Shaping an antibody against the protease Prp

An aspartate on a loop of Prp, the ribosomal processing cysteine protease of Bacillota, marks this site: the starting antibody Fv meets it with an aromatic ring, a salt bridge and a backbone hydrogen bond. All structures and binding effects here are computed, not measured.

Target: MIDITVMDGDKGYKSLKCAGHADYDEYGKDVVCSAVSMLVINTVNGIEKLTDTVLKVTNSNSKDGMLEVVFPNETGKDATLLIDSMILGIKNVIKQYGDGFVSLKIV

Starting design: VH: EVQLVESGGVLVKPGGSLKLSCAASGFNFEVYSMSWVRQTPEKRLEWVATIMAVGDIKYYTDDVKGRFTVSRDNARNNLFLQMSHLRSEDTGIYYCSRSRVASYLTFWGRGTTLTVSS VL: DIQMTQSPTSLSVSVGETVTITCRISENVFNELAWYQQKEGKSPQLLVYAASELKDGVPSRFSGSGSGTQYSLKINSLQSEDFGNYYCQHAEDPPLTFGGGTKVEIK

Folding the sequences together gives this model.
Amino acid sequence: MIDITVMDGDKGYKSLKCAGHADYDEYGKDVVCSAVSMLVINTVNGIEKLTDTVLKVTNSNSKDGMLEVVFPNETGKDATLLIDSMILGIKNVIKQYGDGFVSLKIV
Amino acid sequence: EVQLVESGGVLVKPGGSLKLSCAASGFNFEVYSMSWVRQTPEKRLEWVATIMAVGDIKYYTDDVKGRFTVSRDNARNNLFLQMSHLRSEDTGIYYCSRSRVASYLTFWGRGTTLTVSS
Amino acid sequence: DIQMTQSPTSLSVSVGETVTITCRISENVFNELAWYQQKEGKSPQLLVYAASELKDGVPSRFSGSGSGTQYSLKINSLQSEDFGNYYCQHAEDPPLTFGGGTKVEIK
């Protein structure tokens, strides 16, 4: 199961955490985990390369399926839109494949 | 600190029109979705309308479609609900609330009371 | 529309008792379920989101649970400030719906 946590602030988002990974041996988990991982990675890369939002990677471990990113000044308008787009994509994955593979929390 | 202050609720006769306002402060209004929720005299909560941060995407509960219009002014941090063809069933306390994509209503205003009565 | 049935409609209880409120939903909402507390004369406030996550500042005597079509809010060792109305809410996508409410009052 992949657990995604987005920390909401007053100006924008404060952080994004993605933890967990799929077991190779289970049908459907590899596809869902790949789709969610691509959504998260593309969003982080997009924020870094396409916006002026400052981000820091505070934890990155592909073996443990861990990515933790903080936004010290919170996300600006463009980065907030990118995260909102990521959230919609993840919700659609959960709706289509069920809630046994991905958990999304906005705190 | 986050604040939401509704205003404009009054006594109106059936068939009348009214515009409610919600003044927002203490947060970046333009990146939040905003919702109107009403509380009936029986204490039921009823979702009325949501307007997305962009302001072009709007959702309404079925019984207000064609009668109510939600709008926002991001430059002035204001949310609006234009109501027409008011019915007695529209009587209640109207709250504005902020939300994100998940539509959890994370902060609520103090409410403004609308009474629709002869 | 999604139908939400909240039970009980009211409870008369003493301080220190444990309270359980149930919300049954006509279809799976994929844990996009919130609980709100409304104290007398006040606006509703978010208590629990994502079925089981406490909003910051909510006492740990509150807990949310459930999945699929049935969810519960539990108040362990109820305090005098916990009297009021409680509402569940489906938050997946509009139209959003609330349960009918549960009044928790002093015995």

Numbering is sequential along each chain. Antibody residues carry a VH or VL label, and unlabelled residues are the target's. The aspartate is Asp10, and the site extends across helices bearing Lys77, Lys91 and Lys95 to a strand bearing Lys105.

Q: What does VH Y32D/VL D93Y, in CDR-H1 and CDR-L3, do to the starting design?

A: Predicted binding is weaker, so neither swap stays. VH Tyr32 had hydrogen-bonded to the Gly9 backbone, and VL Asp93 had formed a salt bridge with Lys95. The mutant cannot be placed reliably on the target, so its contacts are unknown.

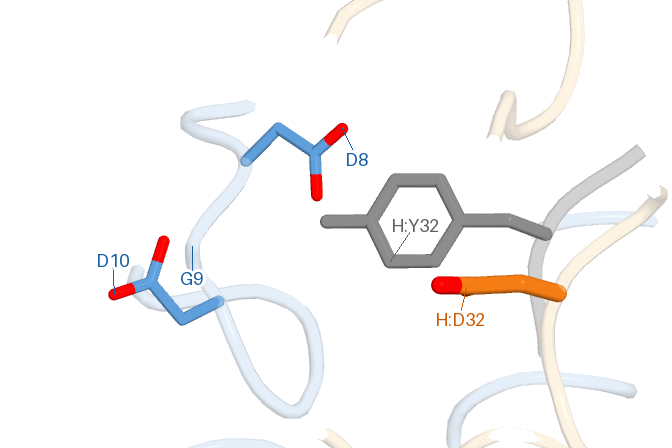
VH Y32D beside Asp8, Gly9 and Asp10, with the old side chain gray, the new one orange and target residues blue. Only one of the repeated predictions is pictured each time, with dashes for its possible hydrogen bonds; the description keeps to bonds found in a majority of the models.

Q: How does VH A102L/VL F30Y, in CDR-H3 and CDR-L1, fare?

A: It brings a predicted gain and becomes the best design so far. VL Tyr30 keeps the phenylalanine's contact with Asp99 and also lies against Ile94 and Lys95. VH Leu102, like the alanine, only grazes Lys91. The tyrosine's wider contact may explain the gain, though neither swap is tested alone.

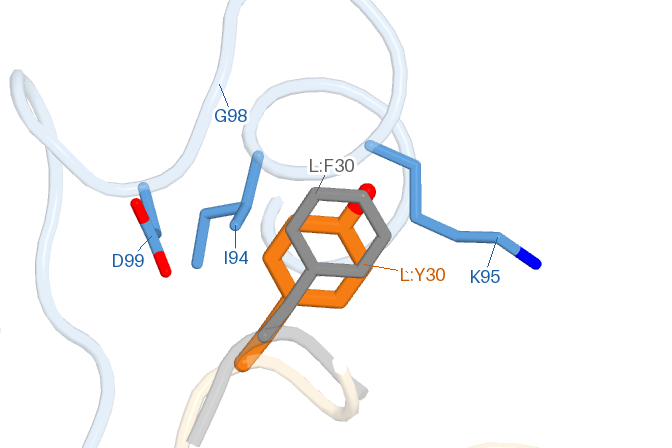
VL F30Y with Ile94, Lys95 and Asp99.

Q: What follows from VH A53H/VL P94Y, in CDR-H2 and CDR-L3?

A: Predicted affinity rises sharply, and both swaps carry forward. VH Ala53 had no lasting contact, whereas the histidine rests against Lys77, Thr80 and Leu81 and hydrogen-bonds to the Lys77 backbone. VL position 94 stays uninvolved, so the larger, polar ring in VH is the likelier cause. The gain comes despite losing the VL Asp93 salt bridge.

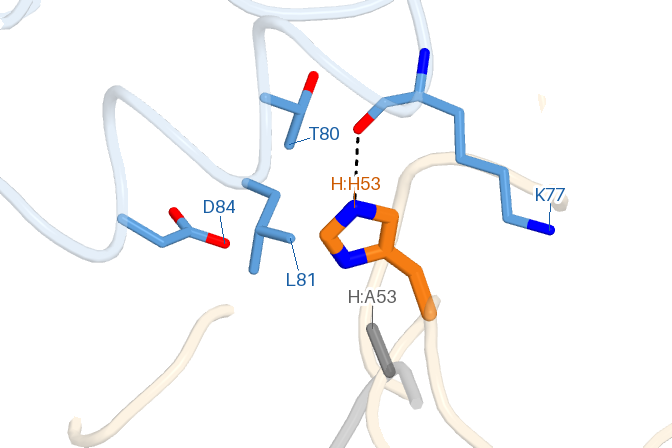
VH A53H with Lys77, Thr80 and Leu81.

Q: What about VH Y32L/VL Y30T?

A: This is a large predicted loss. VH Tyr32 had hydrogen-bonded to Asp8 and the adjoining loop backbone, which a leucine side chain cannot do. VL Tyr30 had covered Ile94, Lys95 and Asp99, a long reach for threonine. No dependable model of the mutant complex emerges to show which matters more.

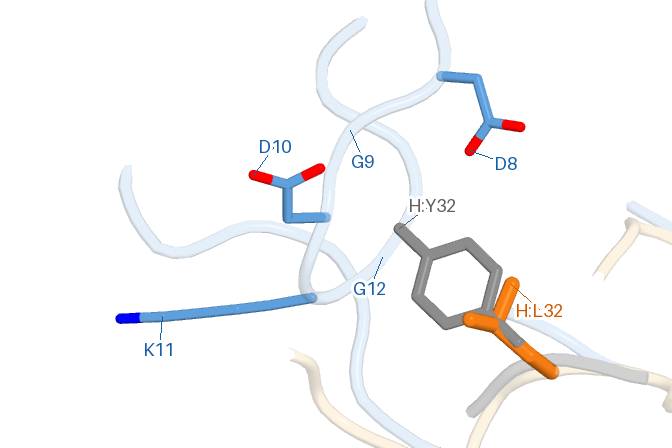
VH Y32L with the target from Asp8 to Gly12.

Q: How does VH R98L/VL E32N, in CDR-H3 and CDR-L1, compare?

A: It is far inferior by the score. The salt bridges from VH Arg98 to Asp10 and from VL Glu32 to Lys91 both vanish. The leucine finds no stable partner, the asparagine only brushes Lys91, and VH Phe27 loses its packing against Asp10. Removing complementary charges probably accounts for the drop.

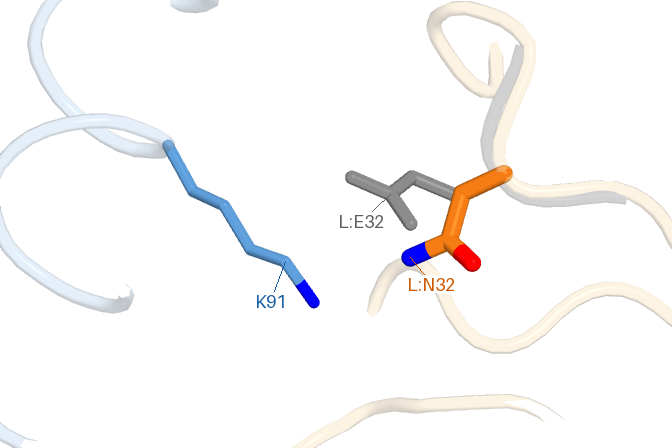
VL E32N with Lys91.

Q: What happens with VH V101T/VL E53A, in CDR-H3 and CDR-L2?

A: Predicted binding is much weaker. VH Val101 had sat against Asp84 and Leu88, and VL Glu53 had paired with Lys105. Threonine puts a hydroxyl in place of a methyl, and alanine removes a charge. Either could hurt, but the mutant's placement is too uncertain to tell.

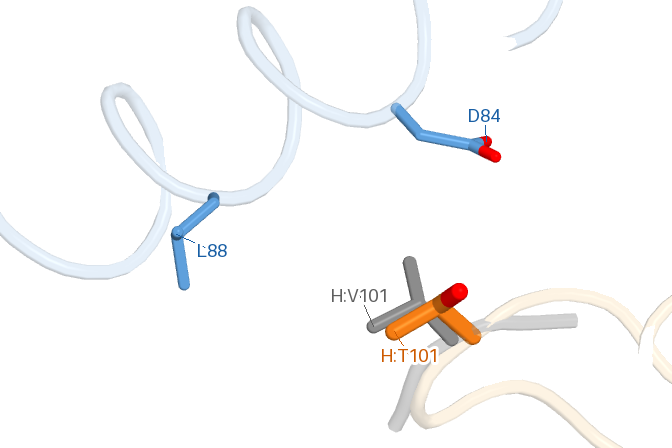
VH V101T with Asp84 and Leu88.

Q: What comes of VH F27L/V54K, in CDR-H1 and CDR-H2?

A: Predicted affinity falls steeply. VH Leu27 hardly reaches Asp10, where the phenylalanine ring had rested. VH Lys54 loses the valine's faint contact with Lys77, and neighbouring VH His53 loses its hydrogen bond and its contact with Thr80. Both the missing ring and repulsion between lysines are plausible causes.

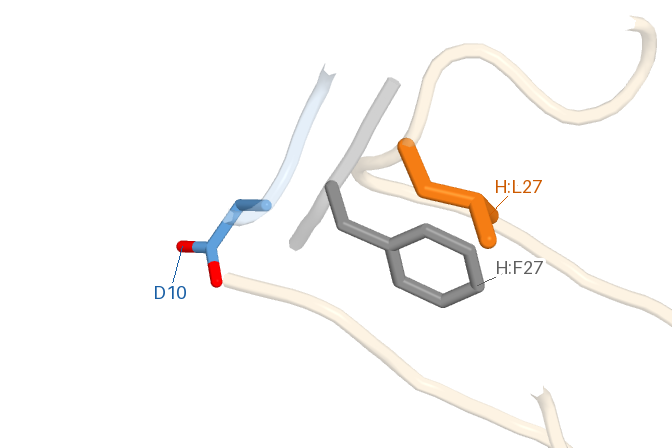
VH F27L with Asp10.

Q: Where does VH N28T/VL E32D, in CDR-H1 and CDR-L1, land?

A: It is superior by the score and becomes the best design so far. VH Thr28 retains the backbone hydrogen bond with Asp10 and the contact with Lys11, but drops the asparagine's bond to the Lys11 backbone. The shorter VL Asp32 keeps the Lys91 salt bridge with less packing. These contacts do not explain the gain.

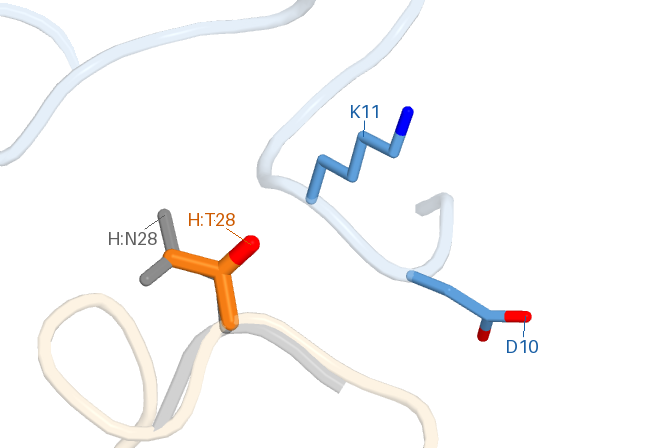
VH N28T with Asp10 and Lys11.

Q: What is the effect of VH V31T/VL S52D, in CDR-H1 and CDR-L2?

A: The result is a predicted loss. VH Val31 had leaned on Gly76 and Lys77, while the threonine instead hydrogen-bonds to the Lys11 backbone. VL Asp52 just skims Lys105, where serine had no lasting contact. The new hydrogen bond may not repay the lost packing.

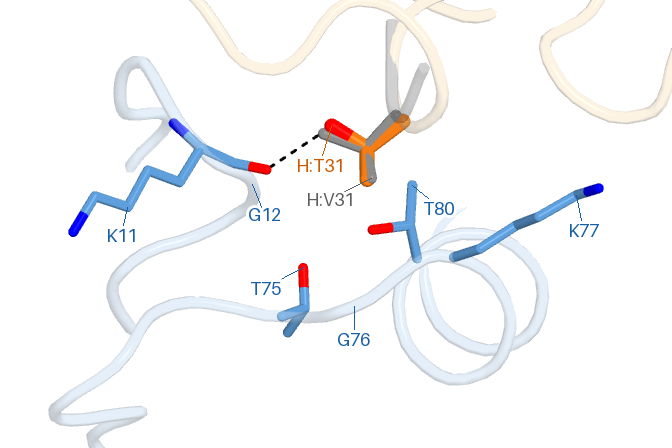
VH V31T with Lys11, Gly76 and Lys77.

Q: How does VH Y32F/VL L96Y, in CDR-H1 and CDR-L3, turn out?

A: Predicted binding is weaker. VH Phe32 still lies against Asp10, but the tyrosine's hydrogen bonds to Asp8 and the backbones of Gly9 and Gly12 are gone. Neither residue at VL position 96 engages the target, which points to the missing hydroxyl as the likely cause.

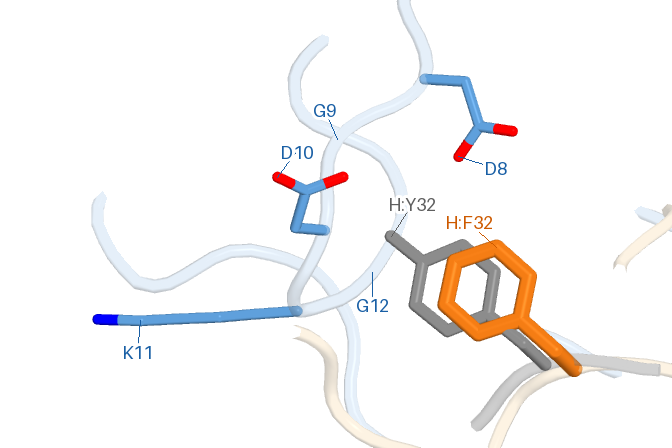
VH Y32F with Asp8, Gly9, Asp10 and Gly12.

Q: And VL S52D/A91Y, in CDR-L2 and CDR-L3?

A: Predicted affinity is about unchanged, and the best design so far stands. VL Asp52 again skims Lys105, while VL Tyr91 trades the alanine's backbone hydrogen bond to Lys91 for a glancing contact. This hints that VH V31T drove the earlier loss, although the present swaps could be offsetting each other.

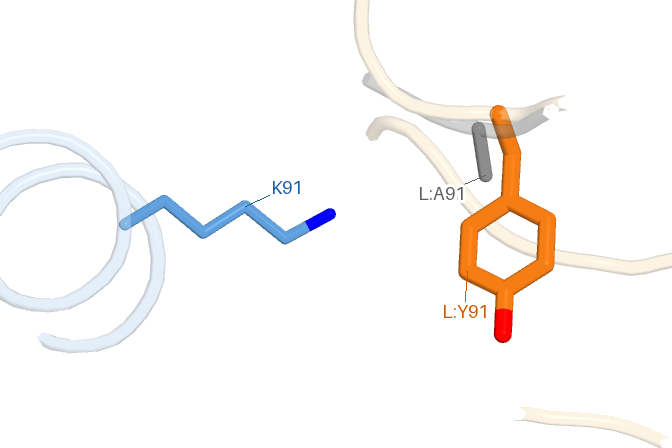
VL A91Y with the target's Lys91.

Q: What does VH R100N/VL Y30N, in CDR-H3 and CDR-L1, bring?

A: It brings a large predicted loss. VH Arg100 had formed a salt bridge with Asp8 and rested on Tyr13, whereas the asparagine meets Ile106. VL Asn30 gives up the tyrosine's packing against Ile94 and Lys95. VH Arg98 picks up a bridge to Asp8, apparently too little to compensate for the shorter side chains.

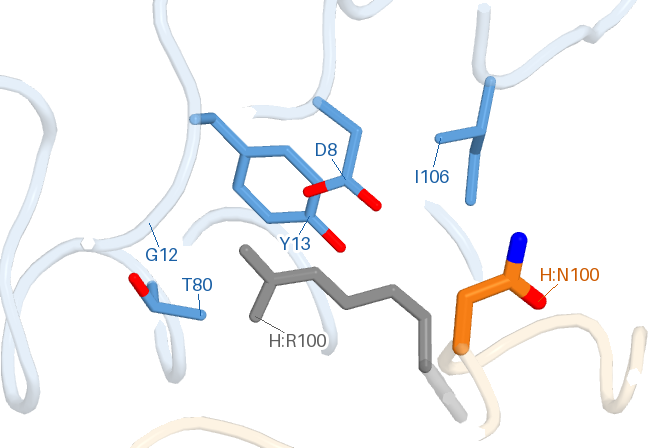
VH R100N with Asp8, Tyr13 and Ile106.

Q: How does VH H53W/R100M perform?

A: It is far inferior by the score. VH Trp53 still contacts Lys77 and Leu81, but loses Thr80 and the backbone hydrogen bond. VH Met100 lies against Asp8 and Tyr13 without a charge, and VH Arg98 again bridges to Asp8. Bulk alone seems a poor substitute for polar chemistry at one or both positions.

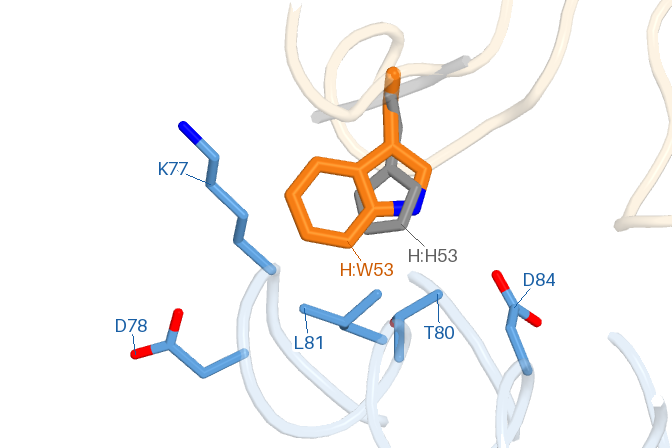
VH H53W with Lys77, Thr80 and Leu81.

Q: What results from VH F27L/VL N31G, in CDR-H1 and CDR-L1?

A: Predicted affinity falls sharply. VH Leu27 again scarcely meets Asp10, and VL Gly31 loses the asparagine's slight contact with Asp99. Packing of VH Tyr32 against Gly12 and VL Glu92 against Lys95 also goes. Both mutants containing VH F27L fare badly, suggesting that the ring matters.

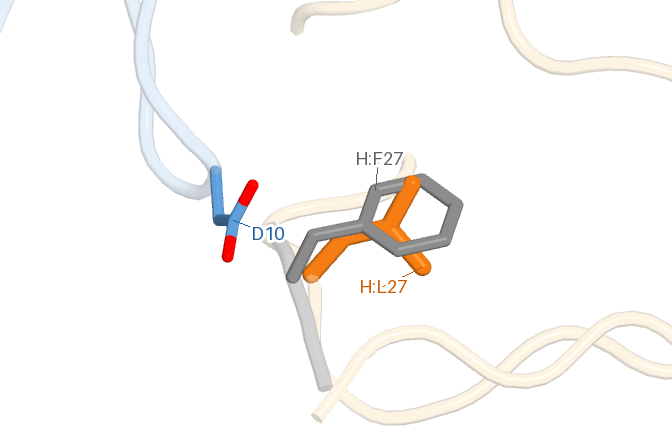
VH F27L beside Asp10.

Q: What happens with VH T28N/Y32N?

A: Predicted binding is much weaker. The restored VH Asn28 contacts Lys11 but lacks the backbone bond with Asp10. VH Asn32 makes none of the tyrosine's hydrogen bonds and only grazes Asp10 and Lys11. Since earlier designs tolerate VH Asn28, losing the tyrosine is probably the greater cost.

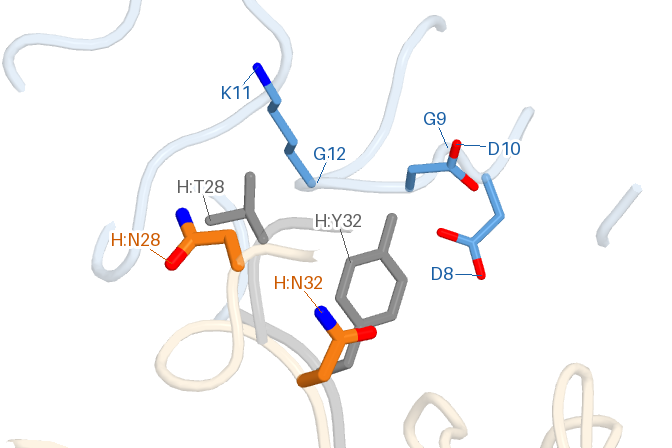
VH T28N/Y32N with the target from Asp8 to Gly12.

The best design overall carries VH N28T/A53H/A102L and VL F30Y/E32D/P94Y. Its predicted binding is much stronger than the starting design's, and its interface is modelled with confidence.

Final design: VH: EVQLVESGGVLVKPGGSLKLSCAASGFTFEVYSMSWVRQTPEKRLEWVATIMHVGDIKYYTDDVKGRFTVSRDNARNNLFLQMSHLRSEDTGIYYCSRSRVLSYLTFWGRGTTLTVSS VL: DIQMTQSPTSLSVSVGETVTITCRISENVYNDLAWYQQKEGKSPQLLVYAASELKDGVPSRFSGSGSGTQYSLKINSLQSEDFGNYYCQHAEDYPLTFGGGTKVEIK

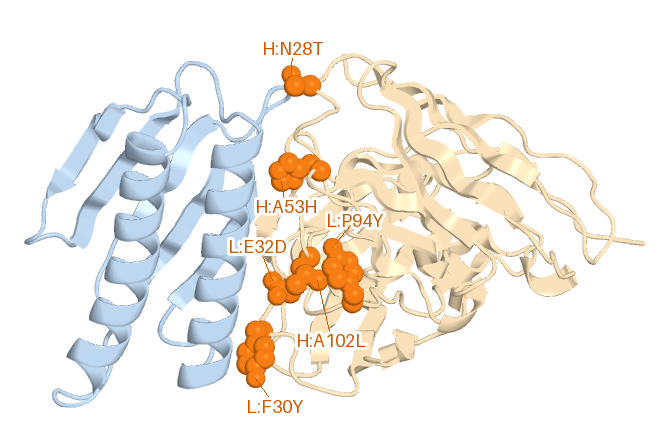
The final complex, with the target pale blue, the antibody pale orange and the changed side chains as orange spheres.

Because the swaps come in pairs, what this target wants at each position is an inference. Around Asp8 and Asp10, the predictions favor an aromatic ring at VH 27, a tyrosine with its hydroxyl at VH 32, and arginines at VH 98 and 100, with VH Thr28 pairing backbone to backbone. Along the helices, they favor histidine at VH 53, tyrosine at VL 30 and nonpolar side chains at VH 31, 54, 101 and 102. Acids at VL 32, 53 and 92 complement Lys91, Lys105 and Lys95 respectively, though VL 92 is never varied.

The predictions disfavor neutralizing the charges at VH 98 and 100 or VL 32 and 53, shrinking the contacting rings, placing a lysine near Lys77, and trading a well-placed hydrogen bond for bulk.